# Fitting a nanobody to an acidic, aromatic surface

This site mixes acidic loops with aromatic and methionine side chains, so a binder must cover greasy surface without stranding charges away from water. The target is an Actinomycetes protein containing an Activator of Hsp90 ATPase homologue 1/2-like C-terminal domain. All structures and binding outcomes here are computed estimates, not measurements.

Target sequence: MTTTPSGFFQRRAEGPAVSFQRTFRAPAADVWDAITESDRLARWIGYWTGDPADGHVQFTMNAEGDENMTPARYDIRRCEPPTVLQVHTTDDFGTWDLIAELTEVEGVTTLTLSQIIDDVATIENTGPGWEYYLDRLVAAATGADPELIDFDDYYPAQQAYYLGIQQEVVDAG

Starting nanobody: QVQLVETGGGLVQPGGSLRLSCTASGFDVGYKTMTWYRQAPGKQRELVAVISAFFNRRNYTDSVRGRFTISRDNTKNMVYLQMNSLKPEDTAVYYCNVKKYDSWGQGTQVTVSS

Folding the sequences together gives this model.
Amino acid sequence: MTTTPSGFFQRRAEGPAVSFQRTFRAPAADVWDAITESDRLARWIGYWTGDPADGHVQFTMNAEGDENMTPARYDIRRCEPPTVLQVHTTDDFGTWDLIAELTEVEGVTTLTLSQIIDDVATIENTGPGWEYYLDRLVAAATGADPELIDFDDYYPAQQAYYLGIQQEVVDAG
Amino acid sequence: QVQLVETGGGLVQPGGSLRLSCTASGFDVGYKTMTWYRQAPGKQRELVAVISAFFNRRNYTDSVRGRFTISRDNTKNMVYLQMNSLKPEDTAVYYCNVKKYDSWGQGTQVTVSS
Repeated sequence: MTTTPSGFFQRRAEGPAVSFQRTFRAPAADVWDAITESDRLARWIGYWTGDPADGHVQFTMNAEGDENMTPARYDIRRCEPPTVLQVHTTDDFGTWDLIAELTEVEGVTTLTLSQIIDDVATIENTGPGWEYYLDRLVAAATGADPELIDFDDYYPAQQAYYLGIQQEVVDAG
Repeated sequence: QVQLVETGGGLVQPGGSLRLSCTASGFDVGYKTMTWYRQAPGKQRELVAVISAFFNRRNYTDSVRGRFTISRDNTKNMVYLQMNSLKPEDTAVYYCNVKKYDSWGQGTQVTVSS
């Protein structure tokens, strides 16, 4: 067991959320580039194509054998570099609202990633999933190899924790 | 030991429907990317449908989009392919695959003919 879950329930103006934090000894602009530039994003989760000035991009995940998958449209709801990015997508089976927020204090940047929850049943998978992908981001940002991070270390090991978060969301509702 | 077993194939008329099932053992389908492929005689194996472990995102090759639906049941450790509005061009052996282990089932034959 090498992973410790840290996602938490947060009431937000946008709705109930599960939020995740990671810290980087780097300026906010550098972390921003790691989560917004297509070639930097591709090192840990996937890449986008298109023109963000259109208010949307096409996003393709690349870390789970997804090279043959059709890109998905992601709408850009907020983009306030280098501190706030909010994206939204709807697929055949749900809605995804994601908010990334960066705060820099004394040379340390904290990323807070929040997923707004519309279906509490998804938390069991998405909690460990975001722990996994955010650890890949940290690896990419620090010169380690994201491919050495194995999702089998996160699930089912973190399942009980995220079922607890799921219950918090239900109880708050 | 990782194993995948496909079932549910058969002979069906054009316009008909079938549901394929993939039973997995030795791993949990609920957090792996699972894929259906098919191979018609004399052709290379081609992607049909994918469901991601993360977010349950689903994608399909263009020729089946709107007609086929991939899904999974984590409690039964199974993956499904619902095939509607079947065409003769869908005739193939269908395979379930988990990319992480490069593991394949033996396949199930789907034949669409009048």

Numbering is sequential along each chain, rather than by an antibody scheme. Each variant modifies the current lead, initially the starting nanobody, and its substitutions carry forward only if predicted binding improves.

## 1. G30S and N56G

Problem: The binder's Gly30 (CDR1) makes a backbone hydrogen bond to target Asn125, which its Asn56 (CDR2) grazes. Do G30S and N56G help, hinder or neither?

Solution: Neither, by prediction. Ser30 only brushes target Asn125 and Tyr155, and Gly56 has no stable contact. New packing by binder Phe55 and Tyr60 may offset the contacts lost.

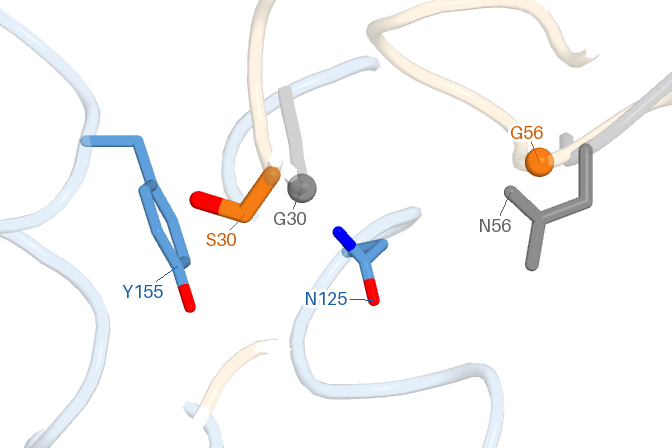
G30S and N56G near target Asn125 and Tyr155, with old side chains gray, new ones orange and target residues blue. Throughout, dashed lines are the polar contacts of just the one model drawn; only those that persist from model to model count as bonds in the text.

## 2. F55L and R58W

Problem: In CDR2, Phe55 nestles against target Met61, Trp96, Thr126 and Trp130, while Arg58 touches target Phe93. Characterise the binding outcome of F55L with R58W.

Solution: Impaired predicted binding, with no reliable pose. Leucine may underfill the aromatic pocket, though the bulky tryptophan could also be responsible.

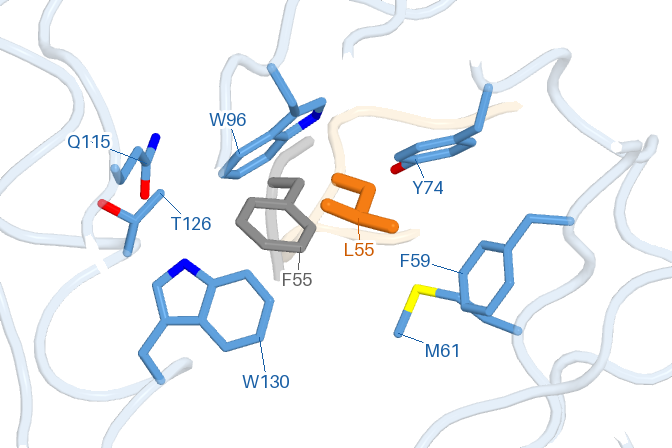
F55L with target Met61, Trp96, Thr126 and Trp130.

## 3. Y31F and K100P

Problem: The binder's Tyr31 rests on target Phe151 and Tyr155, and its Lys100 (CDR3) forms salt bridges with target Asp150 and Asp152. Is Y31F with K100P harmful or helpful?

Solution: Roughly neutral in the model. Phe31 lies against target Asn125, Gly129 and Phe151, while Pro100 holds no lasting contact. The salt bridges seem dispensable here, perhaps because water competes for them.

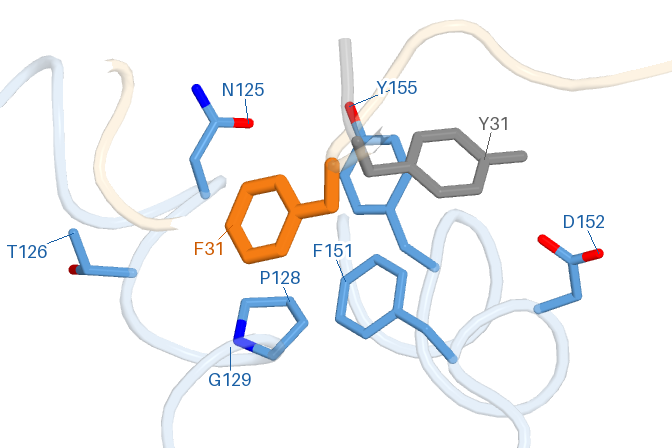
Y31F with target Asn125, Gly129, Phe151 and Tyr155.

## 4. T33H and K100H

Problem: Binder Thr33 hydrogen-bonds to the side chain and backbone of target Glu64, and Lys100 pairs with target Asp150 and Asp152. Should T33H with K100H keep, gain or lose binding?

Solution: It is expected to keep it. His33 retains the backbone bond and touches target Glu64 and Gly65, while His100 skims target Asp152. A new hydrogen bond from binder Asn59 to target Thr70 may compensate.

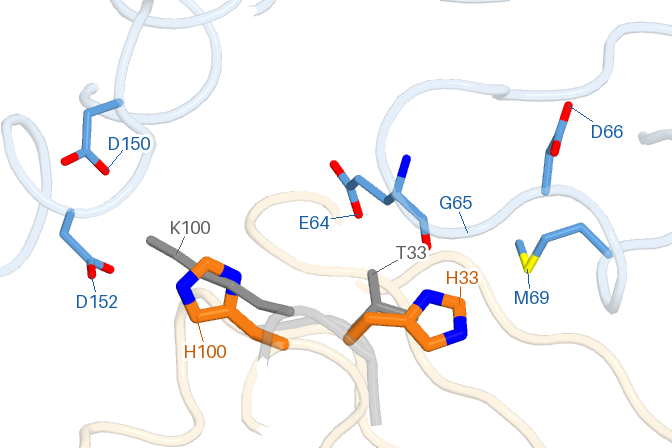
T33H and K100H with target Glu64, Gly65, Asp150 and Asp152.

## 5. Y31H and F54M

Problem: Binder Tyr31 meets target Phe151 and Tyr155, and Phe54 (CDR2) contacts target Met61, Glu64, Thr126, Gly129, Trp130 and Tyr133. Briefly: Y31H plus F54M, and binding?

Solution: Predicted binding improves, making this the current lead. His31 keeps tyrosine's partners, while Met54 reaches target Glu64, Gly129, Tyr132, Tyr133 and Phe151. Flexible methionine may fit these rings better, but neither substitution is isolated.

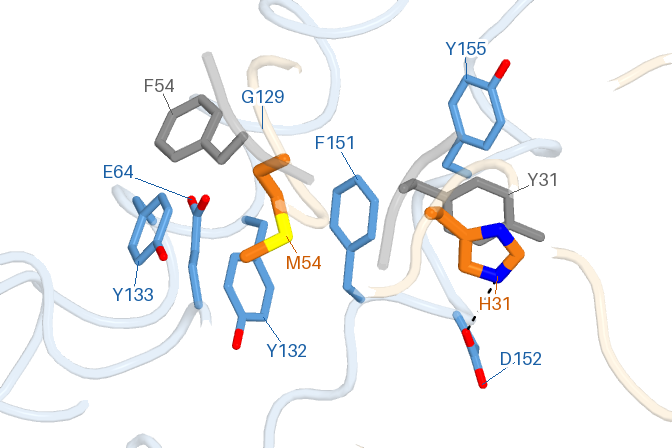
F54M and Y31H with target Glu64, Tyr132, Tyr133, Phe151 and Tyr155.

## 6. F55K

Problem: Binder Phe55 now touches target Met61, Trp96, Thr126, Gly129, Trp130 and Tyr133. What is your verdict on F55K?

Solution: A major predicted hindrance, leaving no credible pose. Lysine probably sacrifices the ring's packing while forcing a charge into a largely nonpolar pocket.

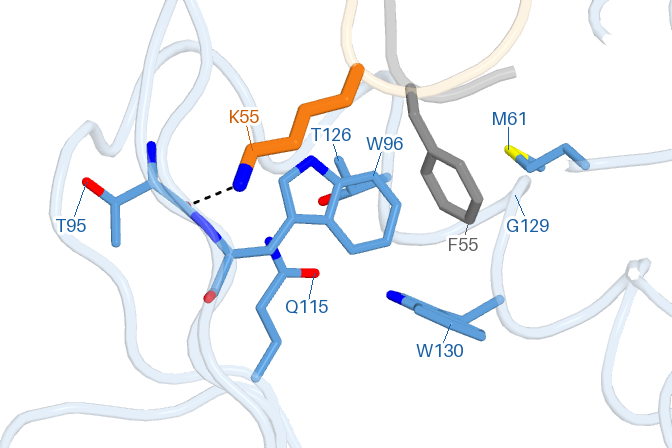
F55K with target Met61, Trp96, Thr126 and Trp130.

## 7. N56H and K100N

Problem: Binder Asn56 grazes target Asn125, and Lys100 bridges to target Asp150 and Asp152. Characterise the outcome of N56H with K100N.

Solution: Impaired binding is predicted. His56 settles against target Asn125, but Asn100 finds no regular partner. Earlier variants tolerate losing the lysine, so the contacts do not fully explain this decline.

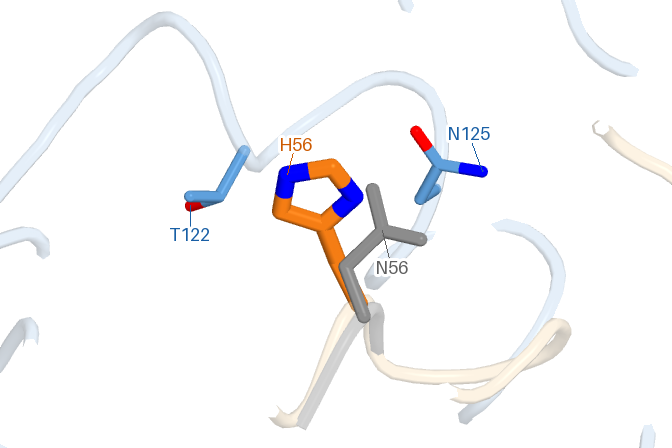
N56H beside target Thr122 and Asn125.

## 8. G30Q and N56H

Problem: In the current lead, Gly30 has no stable contact and Asn56 just reaches target Asn125. Is G30Q with N56H harmful or helpful?

Solution: Very helpful in the prediction, and this becomes the current lead. Gln30 hydrogen-bonds to target Tyr155, His56 packs and hydrogen-bonds with target Asn125, and binder Arg57 gains a salt bridge to target Glu64. Larger polar side chains plausibly reach partners previously missed, though the credit belongs to the pair.

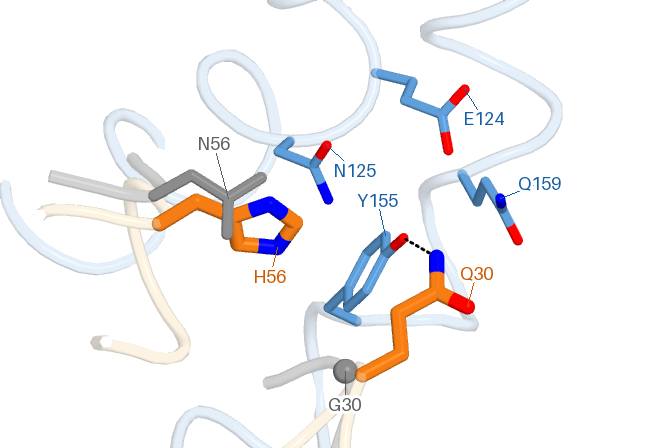
G30Q and N56H with target Glu124, Asn125, Tyr155 and Gln159.

## 9. Q30I

Problem: Binder Gln30 hydrogen-bonds to target Tyr155. Would you expect Q30I to keep, gain or lose binding?

Solution: It is predicted to lose binding. Ile30 leans on the same tyrosine but cannot hydrogen-bond through its side chain, and binder Arg57 loses its bridge to target Glu64. This position seems to prefer a flexible amide to a branched hydrocarbon.

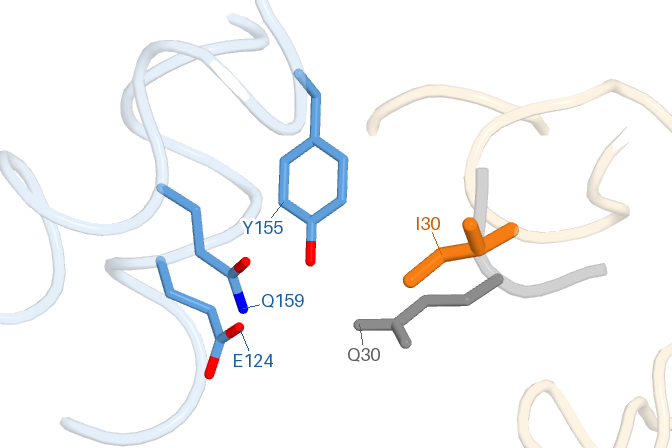
Q30I with target Glu124, Tyr155 and Gln159.

## 10. M54D and F55I

Problem: Binder Met54 lies against target Glu64, Tyr132, Tyr133 and Phe151, while Phe55 fills the pocket by target Trp96 and Trp130. Briefly: M54D plus F55I?

Solution: Predicted binding falls sharply, and no dependable pose emerges. Aspartate may be repelled by target Glu64, and isoleucine lacks a flat ring; either could be responsible.

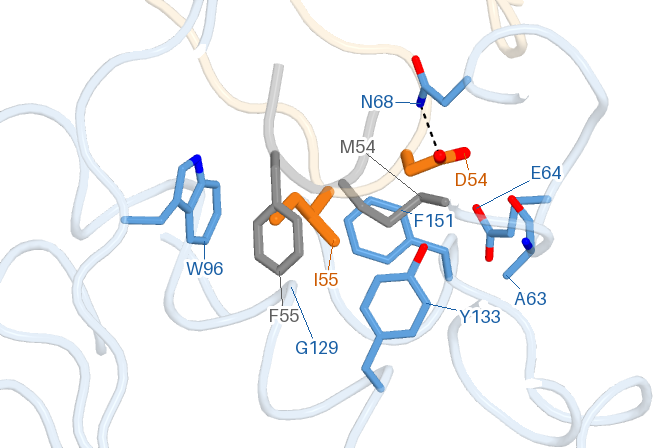
F55I and M54D with target Glu64, Trp96, Tyr133 and Phe151.

## 11. M54H

Problem: Binder Met54 sits among target Glu64, Tyr132, Tyr133 and Phe151. Is M54H a help, a hindrance or neither?

Solution: A large computed hindrance. His54 keeps all those neighbours and even hydrogen-bonds to target Tyr133, but binder Arg57 loses target Met61 and its Glu64 bridge. Burying a rigid, polar ring may cost more than the new bond repays.

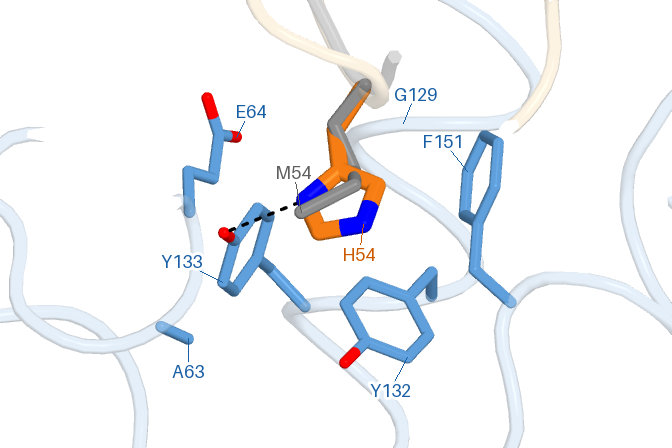
M54H with target Glu64, Tyr132, Tyr133 and Phe151.

## 12. K32L and R57V

Problem: Binder Lys32 pairs with target Asp152. Binder Arg57 bridges to target Glu64 and Asp66 and lies along target Met61 and Phe93. Characterise the outcome of K32L with R57V.

Solution: Severely impaired predicted binding, without a trustworthy pose. Removing both positive charges probably leaves these acids unpartnered, though the separate costs are unknown.

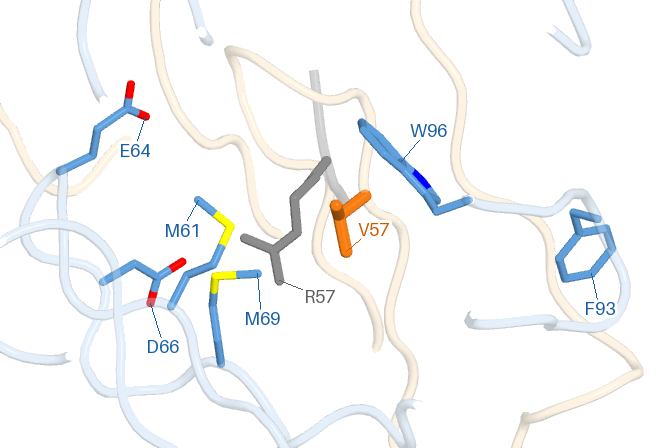
R57V with target Met61, Glu64, Asp66 and Phe93.

## 13. V50S

Problem: Binder Val50 (CDR2) sits against target Gly65, Asp66 and Met69. Is V50S harmful or helpful?

Solution: Very harmful, according to the model. Ser50 scarcely reaches target Asp66, and binder Ser52 and Arg57 lose their bonds to target Glu64. Valine's nonpolar bulk may position this target loop for those interactions.

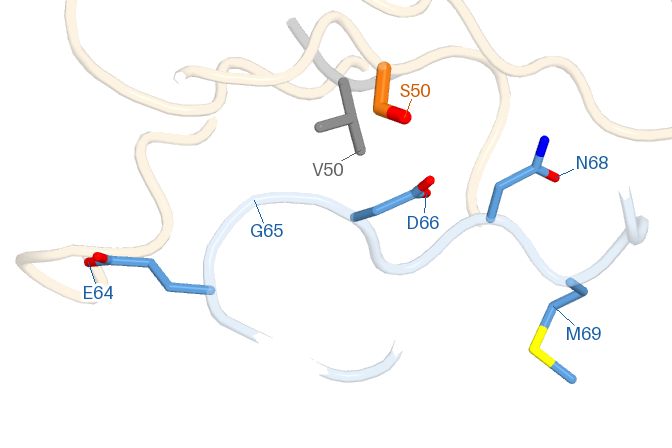
V50S with target Glu64, Gly65, Asp66 and Met69.

## 14. T33K and F55I

Problem: Binder Thr33 now only brushes target Glu64 and Gly65, while Phe55 occupies the pocket by target Trp96 and Trp130. Should T33K with F55I keep, gain or lose binding?

Solution: A heavy loss is predicted, with the pose left uncertain. Losing the ring is the likelier cause, given other variants at binder position 55, but lysine could also crowd the interface.

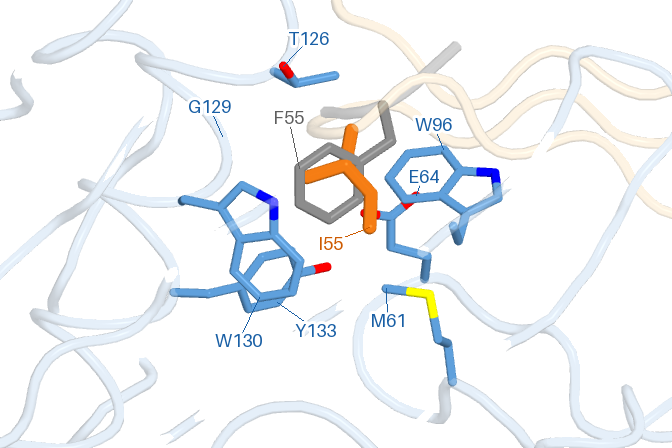
F55I with target Met61, Trp96, Trp130 and Tyr133.

## 15. H31Y

Problem: Binder His31 rests on target Tyr155 and Pro156. Briefly: H31Y and binding?

Solution: It improves predicted binding, giving a new current lead. Tyr31 keeps both contacts and hydrogen-bonds to target Gln159, probably thanks to its longer reach. The binder's Ala53 and Phe55 backbones gain bonds to target Asn125, although its Gln30 loses the bond to Tyr155 and its His56 the bond to Asn125. This reversion hints that Met54 drives variant 5's gain, though the surroundings have since changed.

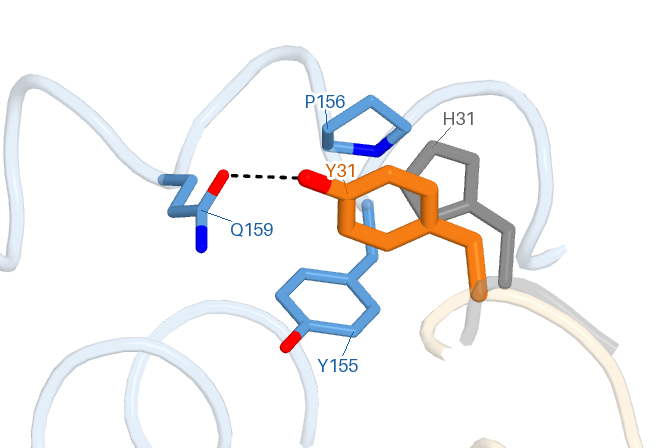
H31Y with target Tyr155, Pro156 and Gln159.

## 16. Y31F and F55M

Problem: Binder Tyr31 touches target Tyr155 and Pro156 and bonds to Gln159, while Phe55 fills its aromatic pocket. What is your verdict on Y31F with F55M?

Solution: A predicted hindrance. Phe31 keeps the packing without the hydrogen bond. Met55 retains much of the pocket but misses target Met61 and Trp96, and binder Arg57 loses its Glu64 bridge. Either substitution could account for the decline.

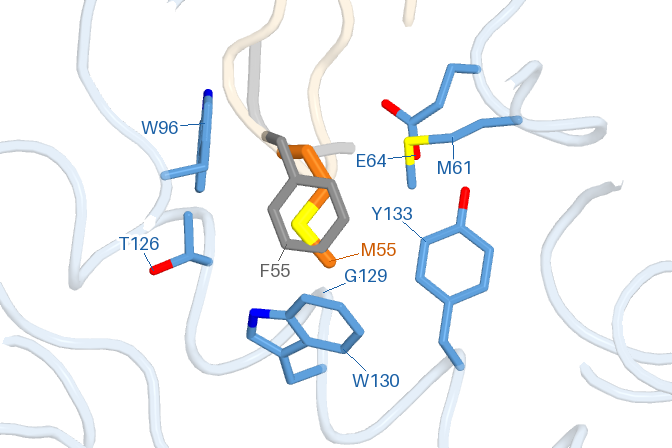
F55M with target Met61, Glu64, Trp96 and Trp130.

## 17. Y31L and V50T

Problem: Binder Tyr31 engages target Tyr155, Pro156 and Gln159, and Val50 contacts target Asp66 and Met69. Characterise the outcome of Y31L with V50T.

Solution: Greatly impaired predicted binding, with no convincing pose. Leucine lacks both ring and hydroxyl, while threonine adds polarity where serine also fares badly. Both may contribute.

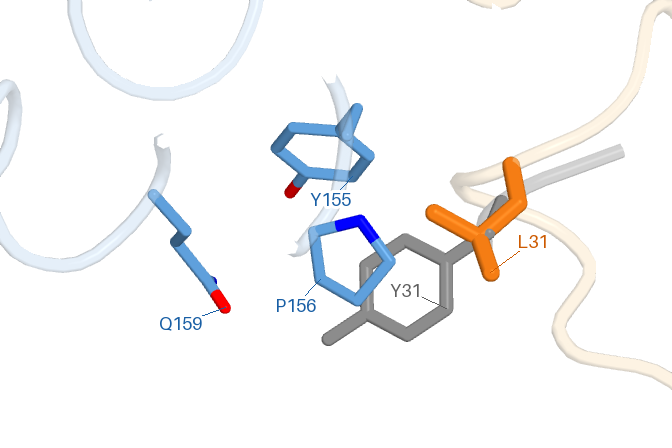
Y31L with target Tyr155, Pro156 and Gln159.

## 18. Q30I and Y31F

Problem: Binder Gln30 now only skims target Glu124, Tyr155 and Gln159, while Tyr31 hydrogen-bonds to Gln159. Is Q30I with Y31F harmful or helpful?

Solution: Strongly harmful in the prediction. Ile30 grazes target Tyr155, and Phe31 keeps its packing but not the hydrogen bond. Farther away, binder Val50 loses target Asp66 and binder Ser52 loses target Glu64. The modest local changes hardly explain so large a drop, so the whole binder may shift.

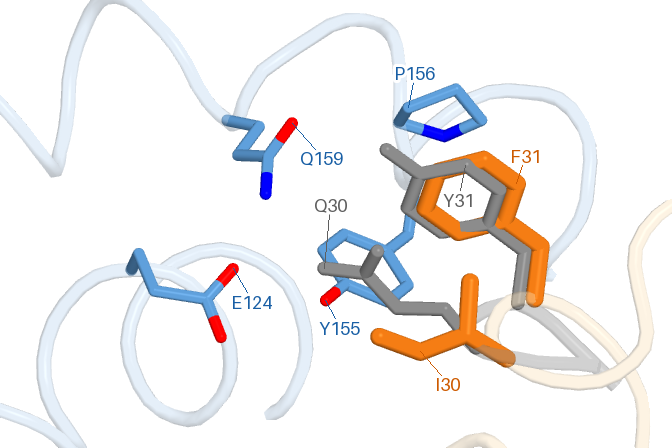
Y31F and Q30I with target Glu124, Tyr155, Pro156 and Gln159.

## What this target wants

The best design is variant 15, which differs from the start by G30Q, F54M and N56H. Its modelled interface is confident, and its predicted binding is far better than the start's.

Final nanobody: QVQLVETGGGLVQPGGSLRLSCTASGFDVQYKTMTWYRQAPGKQRELVAVISAMFHRRNYTDSVRGRFTISRDNTKNMVYLQMNSLKPEDTAVYYCNVKKYDSWGQGTQVTVSS

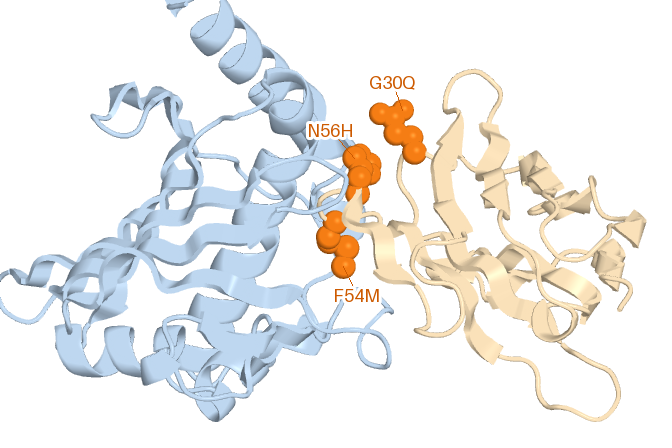
The final complex, with the target pale blue, the binder pale orange and side chains that differ from the start as orange spheres.

The predictions favor a nonpolar CDR2 core: aromatic Phe55 against target Trp96 and Trp130, flexible Met54 against target Tyr132, Tyr133 and Phe151, and Val50 beside target Met69.

Around that core, they favor hydrogen-bonding side chains. Binder Tyr31 reaches target Gln159, while the Gln30 and His56 pair lies near target Asn125 and Tyr155. They also favor keeping binder Arg57 opposite target Glu64 and Asp66, and Lys32 opposite target Asp152, although these charges are tested only together. Binder positions 33 and 100 appear more forgiving, with mixed evidence from paired substitutions.

The predictions argue against losing the binder's ring at 55, placing polar side chains at 50 or 54, or putting isoleucine at 30.